Interface edits in a minibinder designed against a DUF2383 protein

The target is a DUF2383 domain-containing protein from Alphaproteobacteria. Its binding site is a mostly helical surface that mixes acidic and other polar side chains with hydrophobic ones.

Target sequence: MIDDATARNVRDAFDVIEEAYEFMLAYAAQGRRREGADGAGPSQIRRFLQRFRSATESLTSLLEGIPDDDAGGAFRERWLTDIQAVQSVIDMLLAQPSITSEMIDNTNGLIVMRSLLTELFFADQVMLPKR

Starting minibinder, 94 residues: PVLTVEEYEEAIEELREAFQGIKDVFQDLVSKGIHDEEILMEQKKKMVELLNVINVFLKELEDDTSEDAQDLKLKMKMLKHSIRDVFSQISNYR

Predicted complex (target, then binder):
């Protein structure tokens, strides 16, 4: 059974990931051929990708801390594998000198991105305490 | 809440109808094998607008723990998942 504190921390990570993903959808729809400047620091798209990446690390740590059980263990292992793939995709995007809308649109088309979001929704409804 | 339960239900149905229109345009292009980047981009922009409206409703209801509000929030979250899925399909089709 997942305690309330862990569930809250997992849901906080979900919110960060969903917000970042929806920013990626909006960025893909802007038709940008080059990344814009947003002042002295990273662009908005880089800031959201960094938040996404950090939230996946938090989620990984939380999930690895949950005791295994027969029913949940296989799902959790698949989920952790998908997280690793998403982390790799984010790292490749962040390595680009300029992140275009087309790069993000191609990323949004990856099955593993949708799988992760679906797993988050499933976990929120089925694995975590109600609320 | 900013709206009544009934008003949110009506708004959700209007969002579903708008989304159905987007799906219909996309399906028409797919059935004809047409890769019109401008039309596809317009549908993506419309879907982002729908997501933005849904997020406003979710924000308005975020602290409401009533059974009706939780049901509304679930319907909205399910609609968001559907919209994201079609967006991904368009991304792969372009």

The binder meets the site with its second and third helices and its C-terminal residue. All structures and outcomes described here are computed predictions for the interface, and none is measured. Each mutant is built on the running best, initially the starting design, and compared with it. Only improvements are carried forward.

The first edit, K77M, replaces a helix 3 lysine that only grazes target Phe121 and Asp124. Engineered into the running best, it is predicted to preserve binding. Met77 rests against Phe121 while binder Leu74 loses its contact with that ring, so one hydrophobic contact may simply replace another.

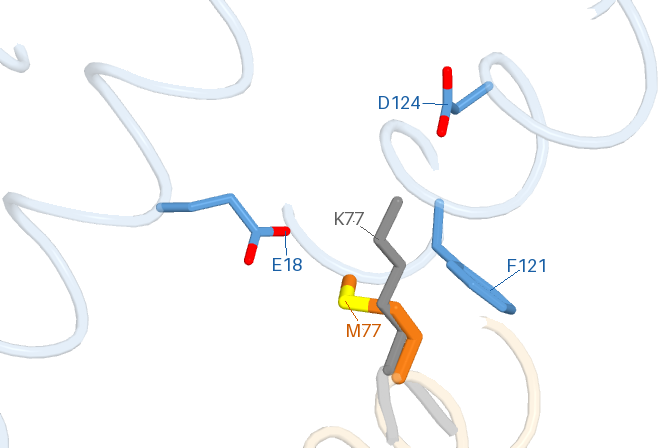
K77M near target Glu18, Phe121 and Asp124, with the old side chain in gray, the new one in orange and target residues in blue. Dashes in these pictures mark polar contacts in a single prediction; the discussion ignores those that don't recur across predictions.

D85E lengthens a helix 3 aspartate that is just within reach of target Arg114. The predicted effect is a wash. Glu85 makes only marginal contact with target Arg114 and Thr118, so the extra methylene appears to add little.

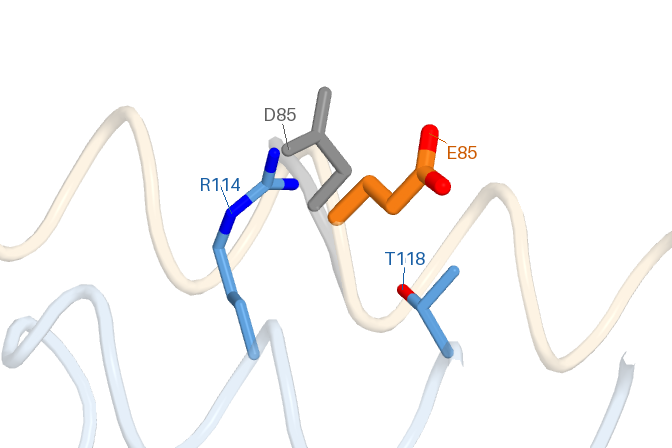
D85E beside target Arg114 and Thr118.

R94L changes the C-terminal arginine, which forms a salt bridge with target Asp105 and a hydrogen bond with Asn106. For this mutant, the modelled interface binds worse. Leu94 finds no stable partner, and binder Leu74 and Phe87 lose contact with target Phe121 and Ala28, respectively. The likely cause is that leucine cannot supply the arginine's polar interactions.

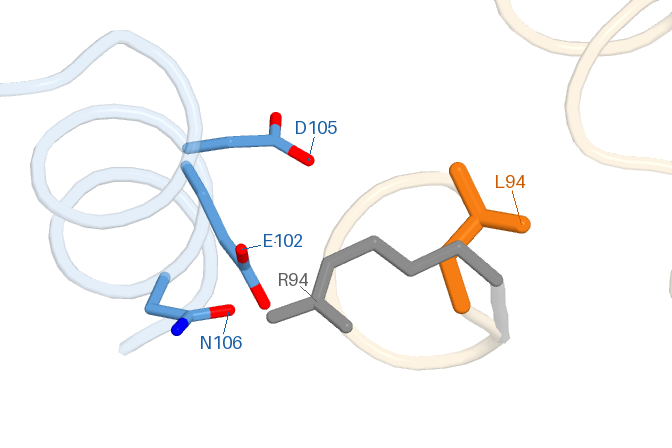
R94L with target Glu102, Asp105 and Asn106.

R94K exchanges the same arginine, the partner of target Asp105 and Asn106, for lysine. This edit is expected to leave binding intact. Lys94 keeps both the salt bridge and the hydrogen bond, suggesting that an amine can stand in for the guanidinium group.

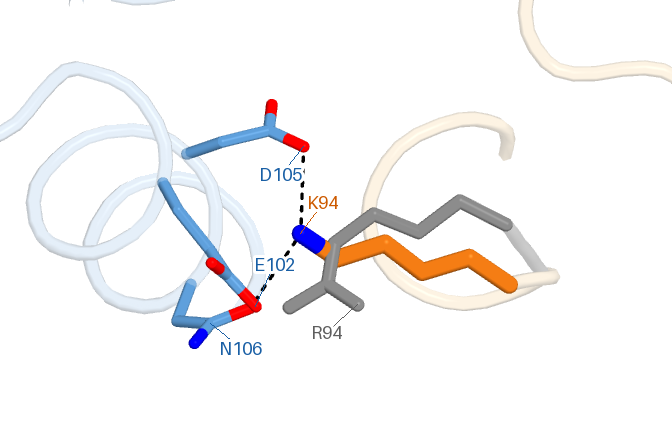
R94K with target Glu102, Asp105 and Asn106.

R94M puts methionine in place of that arginine, next to the same target residues. The computed result is a probable impairment. Met94 makes no lasting contact with the target. Since methionine is long and flexible like lysine, the position appears to depend on positive charge and hydrogen bonding more than on reach.

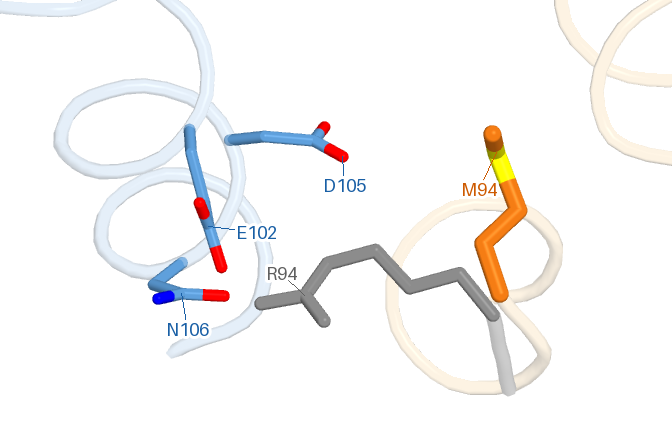
R94M with target Glu102, Asp105 and Asn106.

H81Q alters a helix 3 histidine that lies against target Leu117 and Phe121. This mutant is predicted to bind better and becomes the running best. Gln81 keeps the Phe121 contact and hydrogen bonds to the backbone of Leu117, while its own backbone bonds to target Arg114. Binder Met78 also settles against Phe121. A flexible amide may reach polar partners that the rigid imidazole cannot.

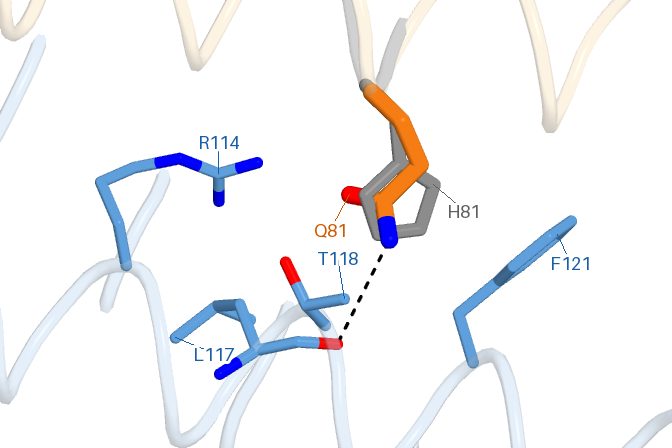
H81Q among target Arg114, Leu117, Thr118 and Phe121.

F87V, made with Gln81 in place, shrinks a helix 3 phenylalanine that covers target Leu25 and Ala28. Introduced into the running best, it loosens predicted binding. Val87 still touches Leu25 but falls short of Ala28. Less hydrophobic surface is probably buried, and valine's lower helix propensity may add to the cost.

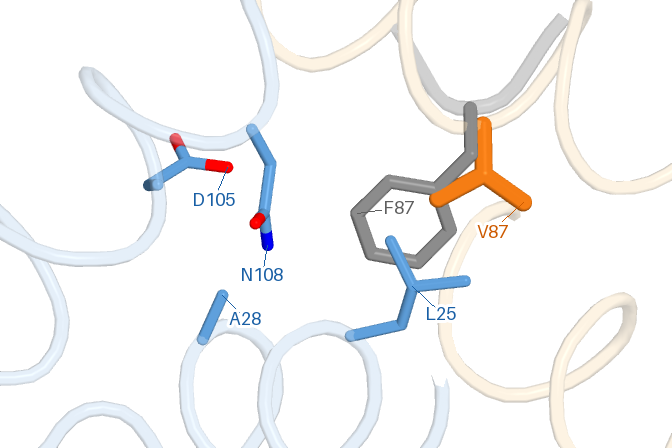
F87V near target Leu25, Ala28, Asp105 and Asn108.

V48Y enlarges a helix 2 valine that sits against target Ala26. The prediction is a large impairment. Tyr48 still contacts Ala26 but gains no partner, while binder Met78 and Phe87 lose their contacts with target Phe121 and Ala28, respectively. Alanine allows helices to approach closely, and a bulky ring opposite it may disturb that fit.

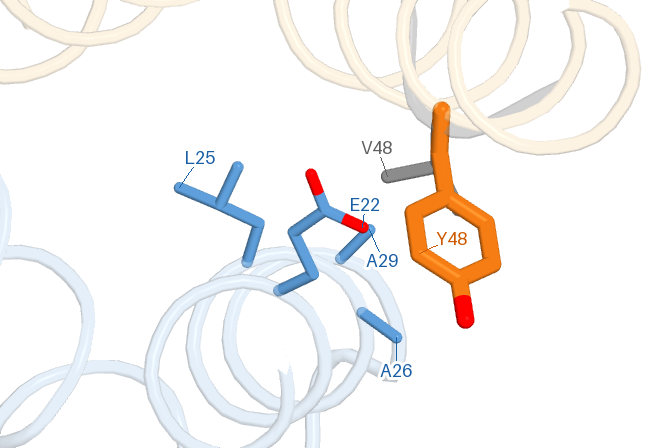
V48Y facing target Glu22, Leu25, Ala26 and Ala29.

R84Y replaces a helix 3 arginine that forms salt bridges with target Glu18 and Glu22 and lies along Tyr21. For this mutant, the modelled interface binds far better, and the edit joins H81Q in the running best. Tyr84 nestles against target Tyr21, Glu22, Leu25 and Arg114 and hydrogen bonds to Glu22. Burying a ring while keeping a polar link apparently outweighs the loss of the salt bridges and of some packing by binder Met78, Phe87 and Ser88.

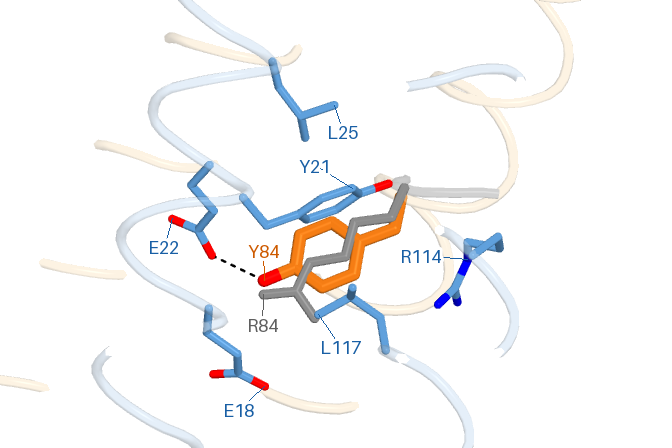
R84Y among target Glu18, Tyr21, Glu22, Leu25, Arg114 and Leu117.

K44Y substitutes a helix 2 lysine that forms a salt bridge with target Asp105. Added to the running best, it is predicted to maintain binding. Tyr44 hydrogen bonds to Asp105 and contacts target Ala28 and Ala29, but binder Lys45 and Arg94 lose packing against Ala29 and Asp105, respectively. The gains and losses may cancel.

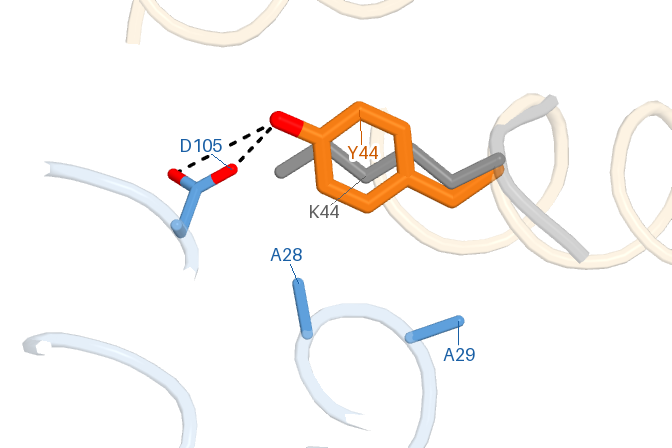
K44Y with target Ala28, Ala29 and Asp105.

D85E returns in the current background, where binder Asp85 now forms a salt bridge with target Arg114. The computed outcome is a probable wash. Glu85 keeps the bridge, and binder Ser88 gains contact with Arg114 as Gln81 loses its backbone hydrogen bond to it. Either acidic side chain seems adequate.

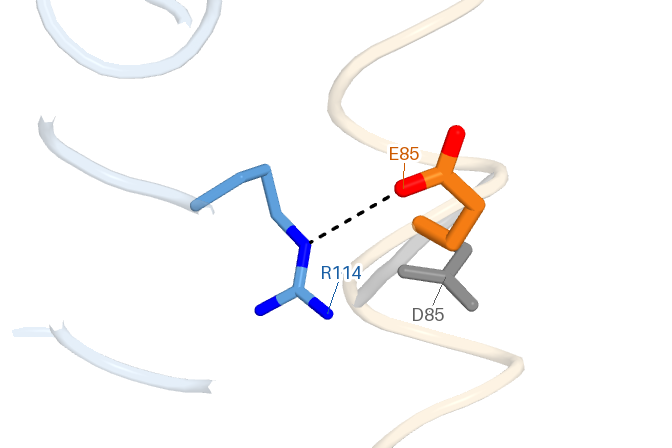
D85E beside target Arg114.

Q81R changes the binder glutamine that now hydrogen bonds to target Arg114 and leans on Phe121. This mutant is predicted to bind no differently. Arg81 retains the Phe121 contact and trades the Arg114 bonds for a salt bridge with target Glu18. One flexible polar side chain can apparently replace another here by using a different partner.

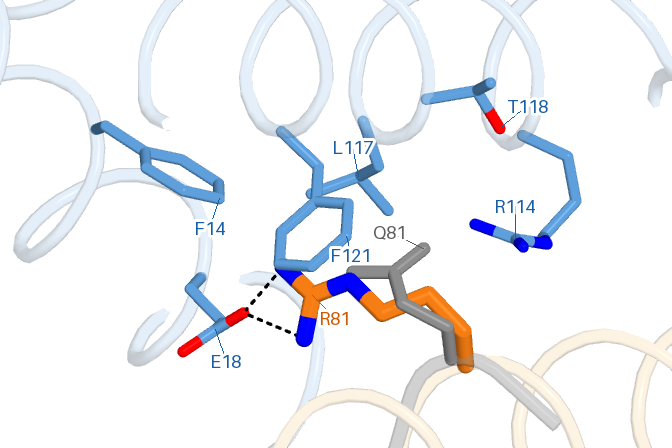
Q81R among target Phe14, Glu18, Arg114, Leu117, Thr118 and Phe121.

L15A trims a helix 1 leucine that has no persistent contact with the target. In the running best, the edit leaves computed binding about the same. Ala15 also stays clear of the target, which probably explains the tolerance. The result does not establish whether the binder's fold is equally stable.

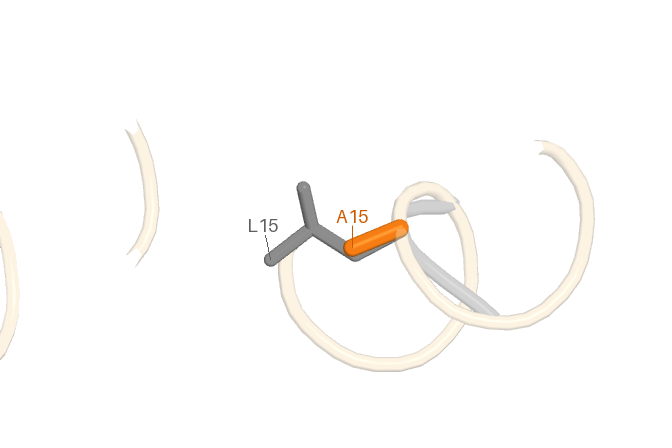
L15A, with no target residue near enough to be drawn.

K44E reverses the charge of the helix 2 lysine paired with target Asp105. The predicted effect is neutral. Glu44 places a negative charge near Asp105, while binder Tyr84 and Ser91 gain contacts with target Leu117 and Asn108, respectively. These may offset the repulsion, or the original salt bridge may contribute little.

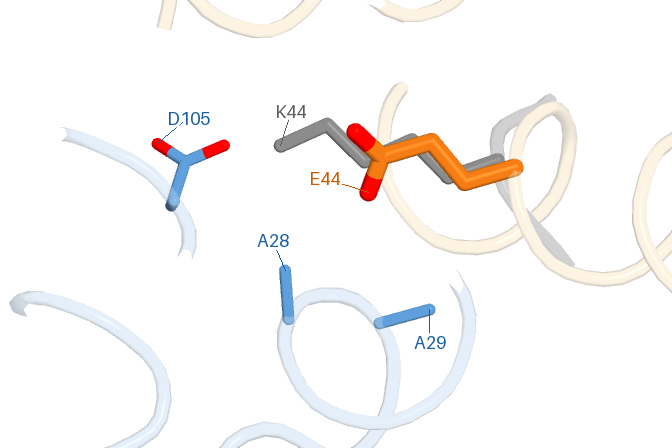
K44E with target Ala28, Ala29 and Asp105.

K44V swaps the same partner of target Asp105 for a short, branched residue. For this mutant, the modelled interface binds worse. Val44 only brushes target Leu25 and Ala29. Binder Lys45 and Arg94 lose packing, but they also do so in K44Y, so those losses alone do not explain the result. Lysine, tyrosine and glutamate are all longer and carry polar ends, suggesting that reach or polarity matters more here than the sign of the charge.

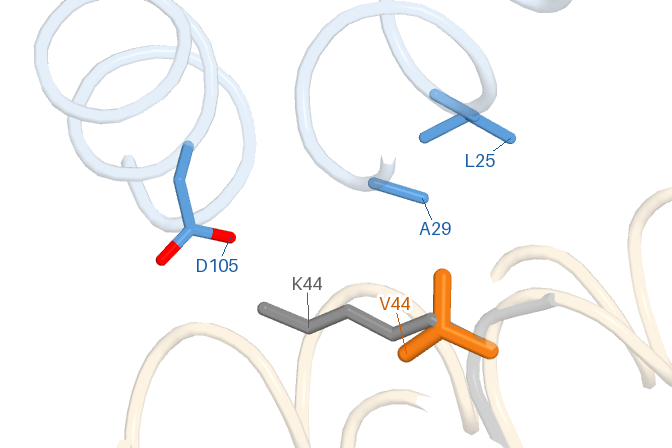
K44V with target Leu25, Ala29 and Asp105.

Q81W puts tryptophan in place of the helix 3 glutamine that engages target Arg114 and Phe121. Engineered into the running best, it is predicted to weaken binding. Trp81 spreads across target Phe14, Arg114, Leu117, Thr118 and Phe121, but the hydrogen bonds disappear and binder Tyr84 loses contact with Arg114. The broader packing apparently fails to repay these losses. Both ring side chains tried here, histidine and tryptophan, fare worse than glutamine.

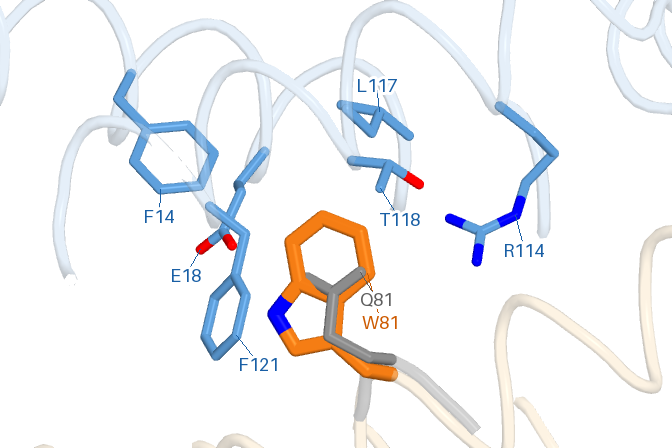
Q81W among target Phe14, Glu18, Arg114, Leu117, Thr118 and Phe121.

The best design overall carries H81Q and R84Y. It is predicted to bind far better than the starting design, and its interface is modelled with confidence.

Final sequence: PVLTVEEYEEAIEELREAFQGIKDVFQDLVSKGIHDEEILMEQKKKMVELLNVINVFLKELEDDTSEDAQDLKLKMKMLKQSIYDVFSQISNYR

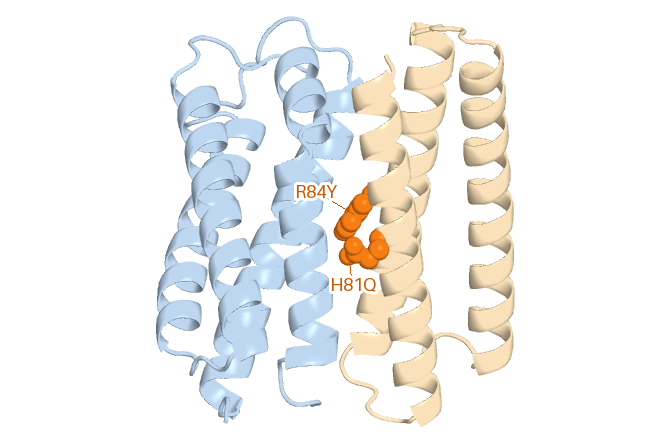
The final complex, with the target in pale blue, the binder in pale orange and the H81Q and R84Y side chains as orange spheres.

Against this target, the predictions favor a binder whose third helix combines packing with hydrogen bonding. The largest gain comes from tyrosine at binder position 84, where the ring meets target Tyr21 and Leu25 and the residue bonds to Glu22. Position 81 is best served by a flexible polar residue, glutamine or arginine, that touches target Phe121 while finding a polar partner. Position 87 favors a large hydrophobic side chain such as phenylalanine over target Leu25, and position 94 favors arginine or lysine next to target Asp105 and Asn106. On helix 2, compact valine suits position 48 opposite target Ala26, and position 44 accepts longer, polar-ended residues regardless of charge.

The predictions tolerate methionine at binder position 77, either acidic residue at 85 and alanine at 15, without gaining from them. They argue most strongly against a bulky ring at 48, and also against histidine or tryptophan at 81, valine at 44 or 87, and an uncharged hydrophobic residue at 94.